A surface rich in arginine and lysine poses a problem of compensation: its long, flexible side chains are well solvated, and a binder that covers them must make up for the water it displaces. The MBD domain of the Drosophila melanogaster histone-lysine N-methyltransferase eggless presented such a site, with charged and nonpolar groups interspersed over a helix and its neighboring strands and loops. A series of antibody Fv variants was ranked against it. Every structure and outcome here was computed, with each verdict resting on how a structure prediction model scored the interface and none on an experiment.

Target sequence: LDSYSPLAKPLLSGWERLVMRQKTKKSVVYKGPCGKSLRSLAEVHRYLRATENVLNVDNFDFTPDLK

Starting Fv: VH: EVQLVESGGGLVQPGGSLRLSCAASGFTFSDFYMNWVRQAPGKGLEWVGEIFDKDTGYTTHYAESVKGRFTISRDDSKNSLYLQMNSLKTEDTAVYYCARFLDGYGDDDDDPENEDPWGQGTTVTVSS VL: DIVMTQTPLSLSVTPGQPASISCKSSQSIVLSKNSYLLNWVLQKPGQSPQRLIYESSNRLSGVPDRFSGSGSGTDFTLKISRVEAEDVGVYYCMQSYSPITFGQGTKLEIK

This is the structural model for those sequences.
Amino acid sequence: LDSYSPLAKPLLSGWERLVMRQKTKKSVVYKGPCGKSLRSLAEVHRYLRATENVLNVDNFDFTPDLK
Amino acid sequence: EVQLVESGGGLVQPGGSLRLSCAASGFTFSDFYMNWVRQAPGKGLEWVGEIFDKDTGYTTHYAESVKGRFTISRDDSKNSLYLQMNSLKTEDTAVYYCARFLDGYGDDDDDPENEDPWGQGTTVTVSS
Amino acid sequence: DIVMTQTPLSLSVTPGQPASISCKSSQSIVLSKNSYLLNWVLQKPGQSPQRLIYESSNRLSGVPDRFSGSGSGTDFTLKISRVEAEDVGVYYCMQSYSPITFGQGTKLEIK
């Protein structure tokens, strides 16, 4: 990831992006520095509001890209 | 079976206090954010407030109409949600529901943690 | 606060006929491109409320496919393709973008 990409900000801030396999589907989970797991943009949105976080939903991508 | 059961409603005079409880069962309560919603007689639904989980610091938010008078708390060891209501007004007369609102849903329709339970409600009447 | 405005506030429908309920938000509730934090909730007579639709168009488990949600921007619609007797009750739109707010409710009756 380019360090200027909005998607790089969580990773540089200690978040981990995991691609999980579940039955026949792949899914994405973001694991935050505090241990919180977020499984959708809606969960990210509410978490960021609750923590008054500098990140925003554009920093997260739940599509299971190979790249 | 996922259940939420409210209790503690009753008749109280303006200026009084009342504490509502919500007992949760059938899911891992500590993993979820919780909400209070109320409905005045013959009126629509009004969100009262929310409390987040431990990993989010148990942060709370309130509707402007109750801010400063109501306090939401939870005890994860007892699977219980609470609403402390102080300085009650006649406008607070309502049925109070506790509810779990998910932000997203998994693919497993049979997972009880993939549901939006509401309790049956408990009635608070604020009247002289 | 984001104000949710529903129209109509009351609707009387012959069984088997379609119904449509409109909801407008006072501010954007966009989560991402094509995703909106708009929900539809039904309260049947004498019962606790239940959510039918999340993120504007997704049905919860057990919700019949005659219910459909749509919309974009600030304008949203719930449609029931063929109203049945069990559909009576009050329908609320509910935004979950900011601290939750509900619309005024739309009472659906059978005539």

Binder residues carry H: for the heavy chain or L: for the light chain, and target residues have no prefix. Numbering is sequential along each chain and follows no antibody scheme.

At the start, H:Y33, H:F52 and H:D103 gathered around R46 on the target helix, while the light chain covered L41, A42 and H45. Salt bridges joined H:D103 to R46, H:E50 to R49, H:D53 to K36 and H:D107 to K25. Each design was compared with the parent sequence, meaning the best one up to that point.

The first design combined H:G104Y in CDR-H3 with L:S96T in CDR-L3, and it ranked better. Glycine had only grazed S40, whereas the tyrosine lay against R39 and E43; the light-chain position remained marginal. New hydrogen bonds involving backbone linked H:T59 with A50 and H:D103 with S40. The added coverage may have helped, though neither edit was isolated. Both were carried forward.

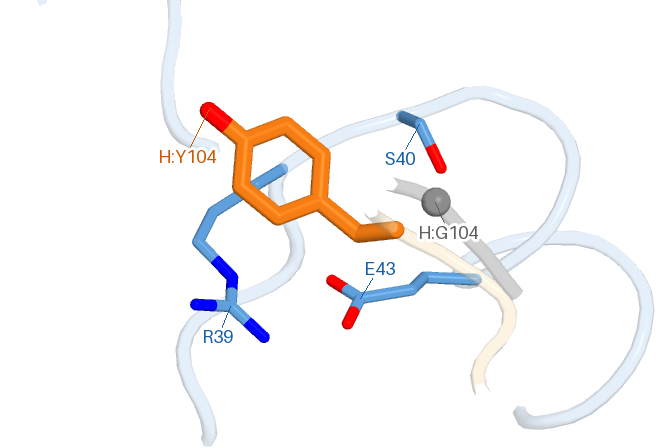
H:G104Y is shown beside R39, S40 and E43, with the old residue in gray, the new in orange and the target residues in blue. These views use one predicted model apiece and draw its polar contacts as dashes; some don't hold up in repeat predictions, and the text doesn't count them.

L:S56V with L:I100K scored level with the parent sequence and was not kept. The first position, in CDR-L2, had no stable contact in either form. The lysine brought a positive charge near R46, which lost a salt bridge it had formed with H:E50. Gains elsewhere, including a backbone hydrogen bond between L:T96 and R46, may have offset the repulsion.

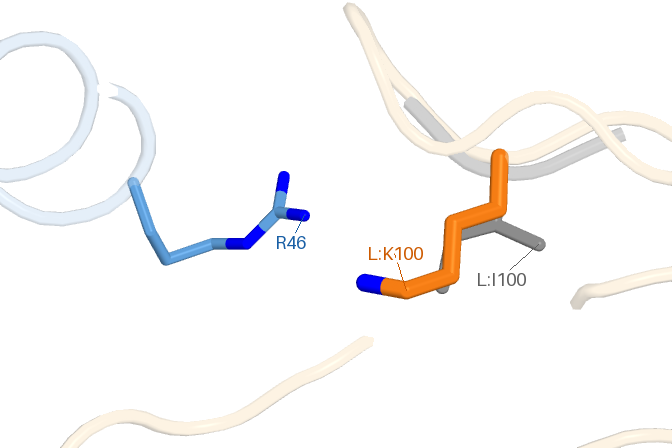
L:I100K is shown next to R46.

H:D55L and L:S98G together were predicted to improve binding. In CDR-H2, the aspartate had scarcely reached C34 and K36, but leucine settled against both, and H:Y33 also closed on K36. A nonpolar side chain plausibly suited the cysteine and the hydrocarbon stem of the lysine, although the credit belonged to the pair. L:G98, like the serine, only brushed R49. This design became the parent sequence.

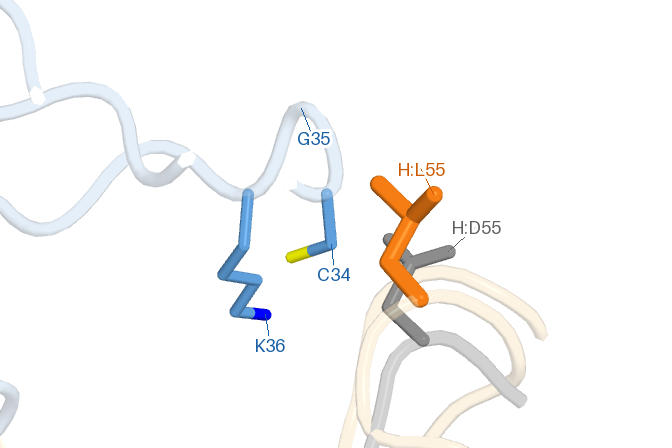
H:D55L is shown with C34, G35 and K36.

Combining H:E50W with L:Y97L made no appreciable difference, and neither was retained. Tryptophan replaced the salt bridge to R46 with packing, while H:Y33 gained a hydrogen bond to that arginine, perhaps in compensation. The leucine preserved both the packing and the backbone hydrogen bond with H45, so these contacts did not appear to require an aromatic ring.

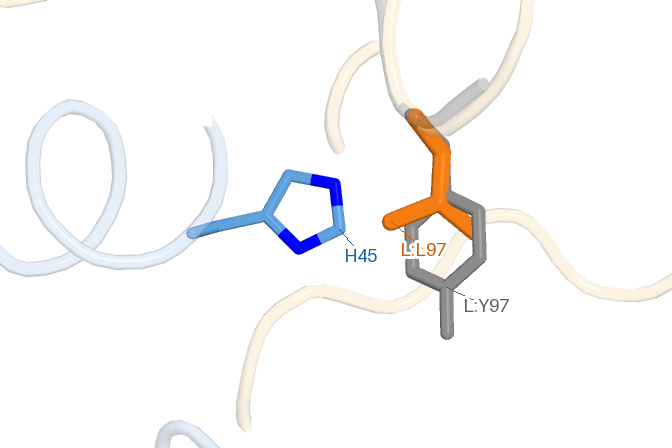
L:Y97L is shown against H45.

H:F32N with H:K54E also left the ranking, and the parent sequence, unchanged. Although these positions lay in CDR-H1 and CDR-H2 beside contacting residues, neither engaged the target consistently before or after. Even a charge reversal that complemented the basic site brought no evident benefit without a partner.

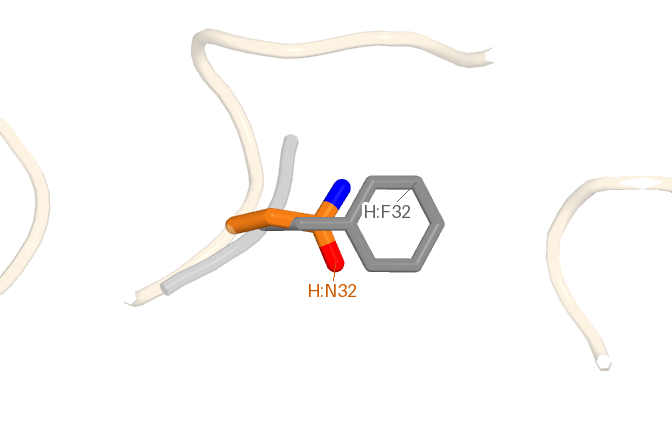
H:F32N is shown with no target residue near enough to draw.

The design carrying H:L55T and H:D103V ranked worse and was set aside. Threonine maintained the contacts with C34 and K36. Valine still fitted against A42, E43 and R46, but the salt bridge to R46 and the backbone hydrogen bond with S40 were gone. H:E50 lost its bridge to R46 as well, so a likely cost was covering the arginine without balancing its charge.

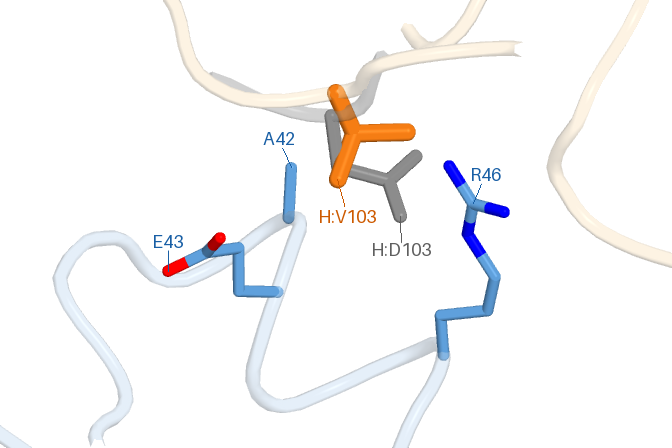
H:D103V is shown with A42, E43 and R46.

H:T59F and L:G98K were computed to be neutral as a pair. Phenylalanine spread over A50 and T51 at the end of the helix, where threonine had made only glancing contact. The lysine stayed at the fringe of R49. Covering more of this edge earned nothing in this combination, and the parent sequence stood.

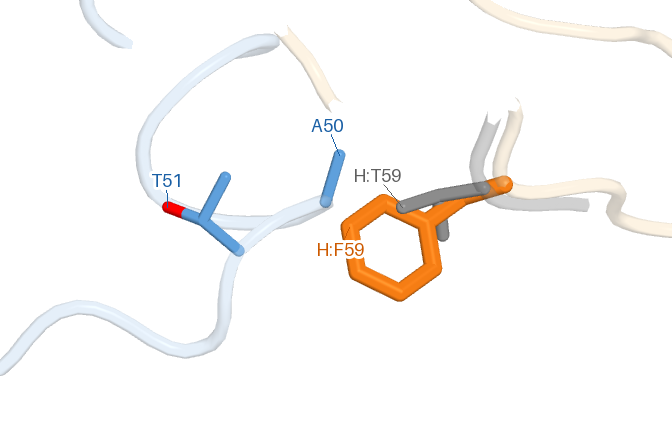
H:T59F is shown beside A50 and T51.

H:D53F with H:T56Q scored slightly below the parent sequence and was dropped. Both CDR-H2 edits enlarged the contact surface: phenylalanine rested on K36 and Y47, and glutamine extended beyond Y47 to A50 and T51. However, the salt bridge to K36 disappeared, and H:D103 no longer packed against R46. The extra surface apparently fell just short of repaying those losses.

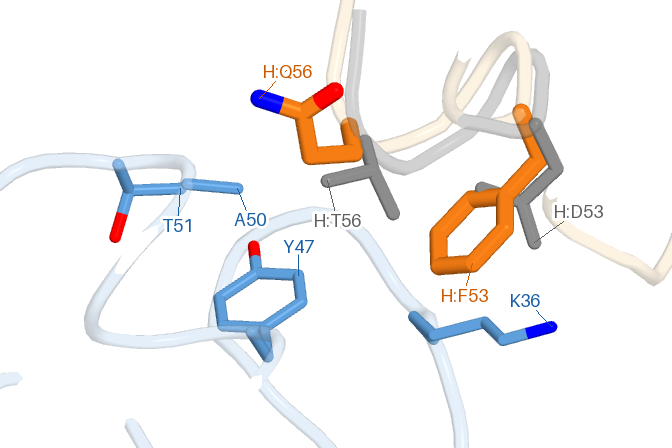
H:D53F and H:T56Q are shown with K36, Y47, A50 and T51.

H:Y104G and L:G98S, which restored starting residues, ranked about the same as the parent sequence. Removing the ring gave up packing on R39, S40 and E43, and H:D103 lost its backbone hydrogen bond with S40; the serine hardly met R49. The contacts did not explain why this cost so little, given the earlier gains. H:Y104 and L:G98 stayed.

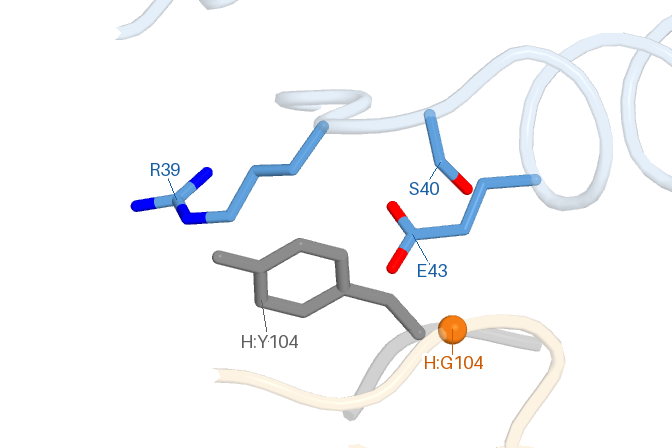
H:Y104G is shown with R39, S40 and E43.

H:F52H with L:P99L was slightly superior by the score. Histidine occupied the phenylalanine's place against R46 and A50, and leucine, like proline, only skirted R49. Nearby, H:Y33 exchanged its packing on K36 for a hydrogen bond to R46, and H:T59 lay against A50 and bonded to its backbone. The small gain may have come from these indirect adjustments. Both edits entered the parent sequence.

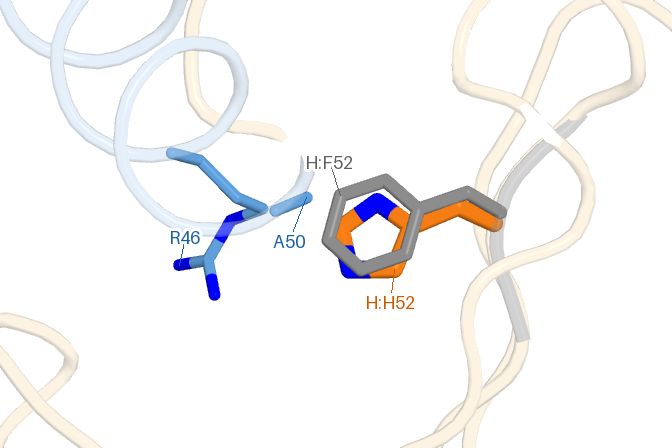
H:F52H is shown against R46 and A50.

Pairing H:Y33D with L:G98E produced no clear change. The short aspartate in CDR-H1 surrendered the tyrosine's hydrogen bond and packing with R46, while the glutamate in CDR-L3 formed a salt bridge with R49. A loss at one arginine may have cancelled a gain at the other, or both may have been small. Neither edit was adopted.

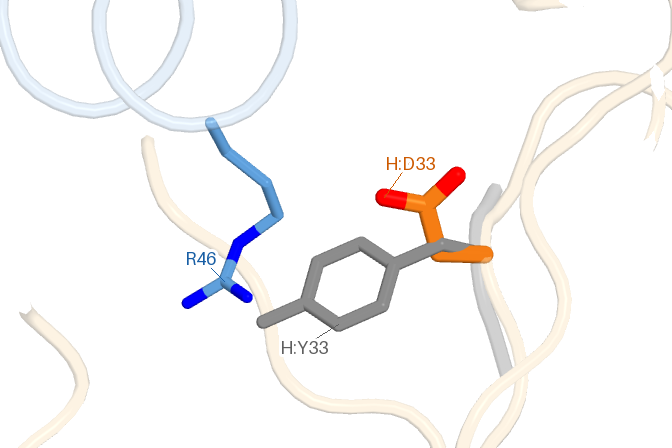
H:Y33D is shown near R46.

H:D103Y together with L:G98W was predicted to impair binding and was discarded. Tyrosine kept the aspartate's packing and its backbone bond with S40, but offered R46 a hydrogen bond in place of a salt bridge. R46 also lost its hydrogen bond with H:Y33 and its packing with H:H52. A neutral partner seemed a poor substitute for the carboxylate, even with the tryptophan now lying against R49.

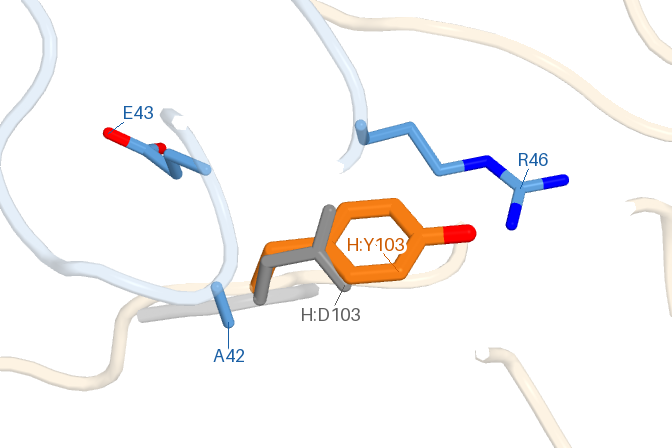
H:D103Y is shown with A42, E43 and R46.

H:Y104S with L:G98E scored on a par with the parent sequence, which was retained. Serine replaced the ring's packing with hydrogen bonds to S40 and E43, and the glutamate again paired with R49. Meanwhile H:T59 released A50, and H:D103 lost its bond with S40. The bridge to R49 had now appeared in different settings without a net advantage.

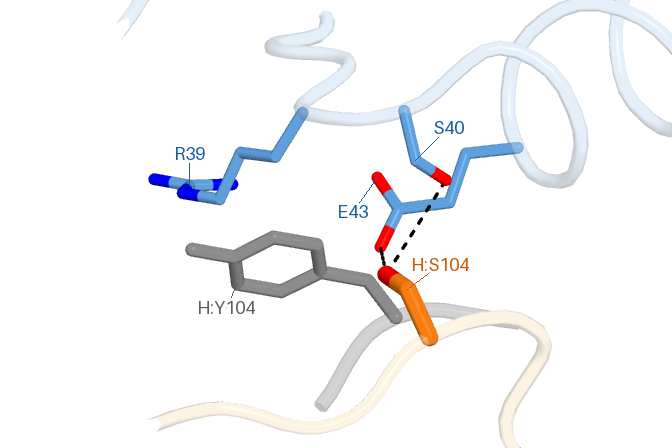
H:Y104S is shown beside R39, S40 and E43.

The combination of H:D53E and H:D103I ranked slightly worse and was not carried forward. Isoleucine preserved the packing on the helix but lost the polar links to R46 and S40, and H:E50 switched from R46 to R49. The longer H:E53, however, bridged to R46 as well as K36. This substitute charge may explain why the penalty was mild.

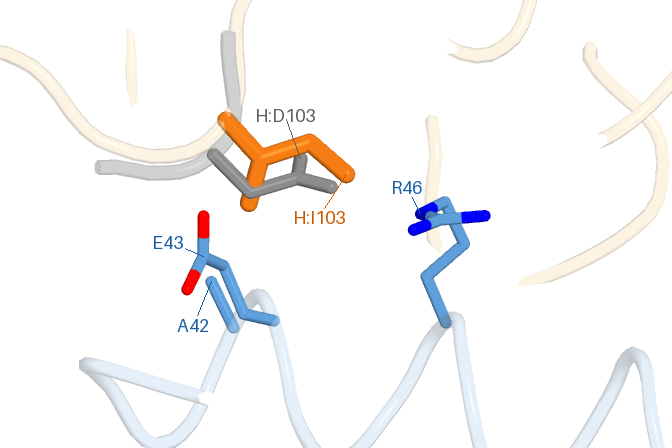
H:D103I is shown against A42, E43 and R46.

H:L55D and L:T96S, another return to starting residues, were neutral by the score. Aspartate held on to K36 but not C34, while serine kept the backbone hydrogen bond that L:T96 now made with R46. Neither the leucine nor the threonine therefore seemed essential in this background, although both remained in the parent sequence.

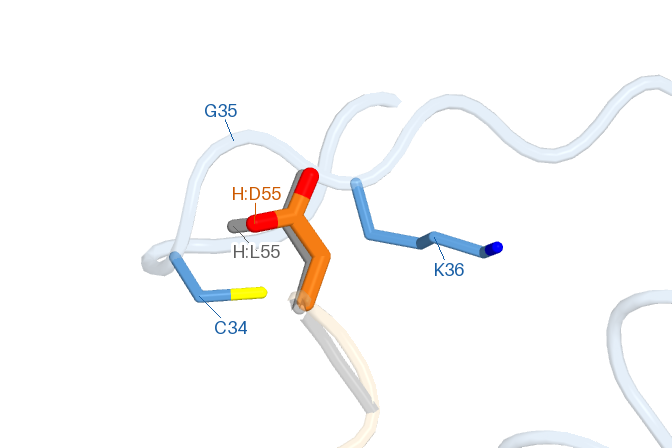
H:L55D is shown with C34, G35 and K36.

H:D107R with L:E55Y ranked alongside the parent sequence and did not replace it. The CDR-H3 arginine abandoned the salt bridge to K25 and approached the like charge of R39. In return, the CDR-L2 tyrosine made firmer contact with A42 than glutamate had, and H:D108 paired with K23. The acidic loop may have absorbed the edit by finding another partner.

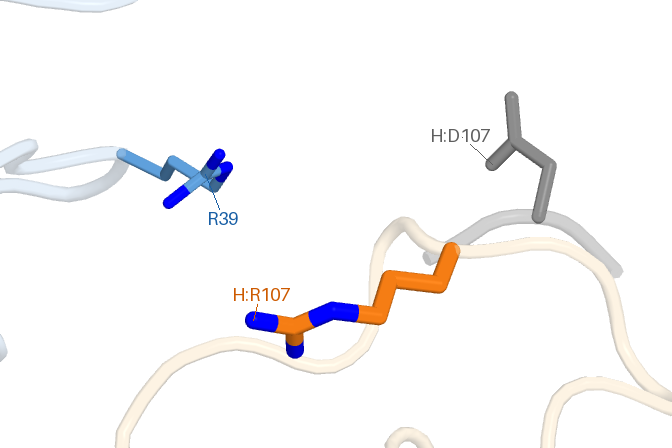
H:D107R is shown near R39, with the old binder superimposed on the new pose.

H:H52I and H:L55Y were computed to be unfavorable together, and neither was kept. Isoleucine touched A50 but no longer R46, H:Y33 lost its hydrogen bond to that arginine, and H:T59 let go of A50. The tyrosine covered C34, G35 and K36. Losing a flat ring beside R46 was a plausible cause, though the bulkier tyrosine could also have shifted CDR-H2.

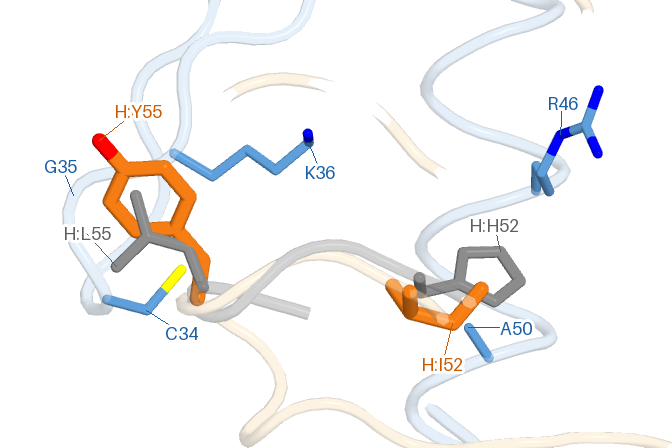
H:H52I and H:L55Y are shown with C34, G35, K36, R46 and A50.

H:D103H with L:T96Q scored far below the parent sequence. Histidine retained the packing and the backbone bond with S40 but formed no salt bridge. Glutamine lost the backbone hydrogen bond with R46 and merely grazed H45, and H:Y33 also lost its bond to R46. Stripping polar partners from the arginine on both chains at once probably accounted for the large penalty, and the design was rejected.

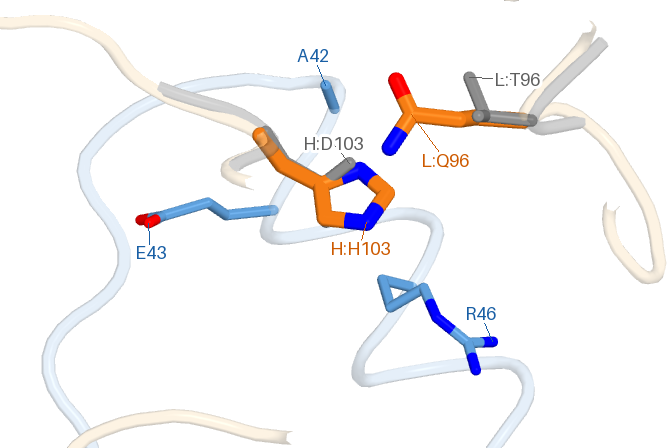
H:D103H and L:T96Q are shown with A42, E43 and R46.

The best design overall carried H:F52H, H:D55L, H:G104Y, L:S96T, L:S98G and L:P99L. It ranked far better than the start, and its interface was predicted with confidence.

Final Fv: VH: EVQLVESGGGLVQPGGSLRLSCAASGFTFSDFYMNWVRQAPGKGLEWVGEIHDKLTGYTTHYAESVKGRFTISRDDSKNSLYLQMNSLKTEDTAVYYCARFLDYYGDDDDDPENEDPWGQGTTVTVSS VL: DIVMTQTPLSLSVTPGQPASISCKSSQSIVLSKNSYLLNWVLQKPGQSPQRLIYESSNRLSGVPDRFSGSGSGTDFTLKISRVEAEDVGVYYCMQTYGLITFGQGTKLEIK

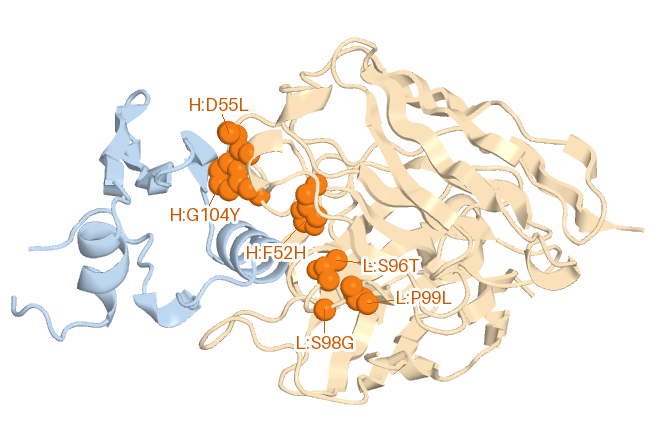
The whole final complex is shown with the target in pale blue, the binder in pale orange and the side chains that differ from the start as orange spheres.

The predictions favored, above all, a binder that surrounded R46 with a negative charge, flat rings and hydrogen-bond partners. Because edits came in pairs, each assignment remained an inference, but the clearest was aspartate at H:103: every design that replaced it ranked lower, even though its packing survived. A ring at H:52 and a carboxylate at H:53 facing K36 had more limited support. H:Y33, H:E50 and a small residue at L:96, threonine or serine, completed the surroundings of R46, although the first two could be exchanged without net loss in the combinations tried.

The margins were more permissive. H:L55 covered C34 and K36, H:Y104 covered R39, S40 and E43, H:D107 paired with K25, and L:Y97 joined L:L31 and L:L37 around H45, yet H:55, H:104, H:107 and L:97 each accepted quite different side chains. What the predictions discouraged was trading the central salt bridges for uncharged bulk, or withdrawing several partners from R46 at once.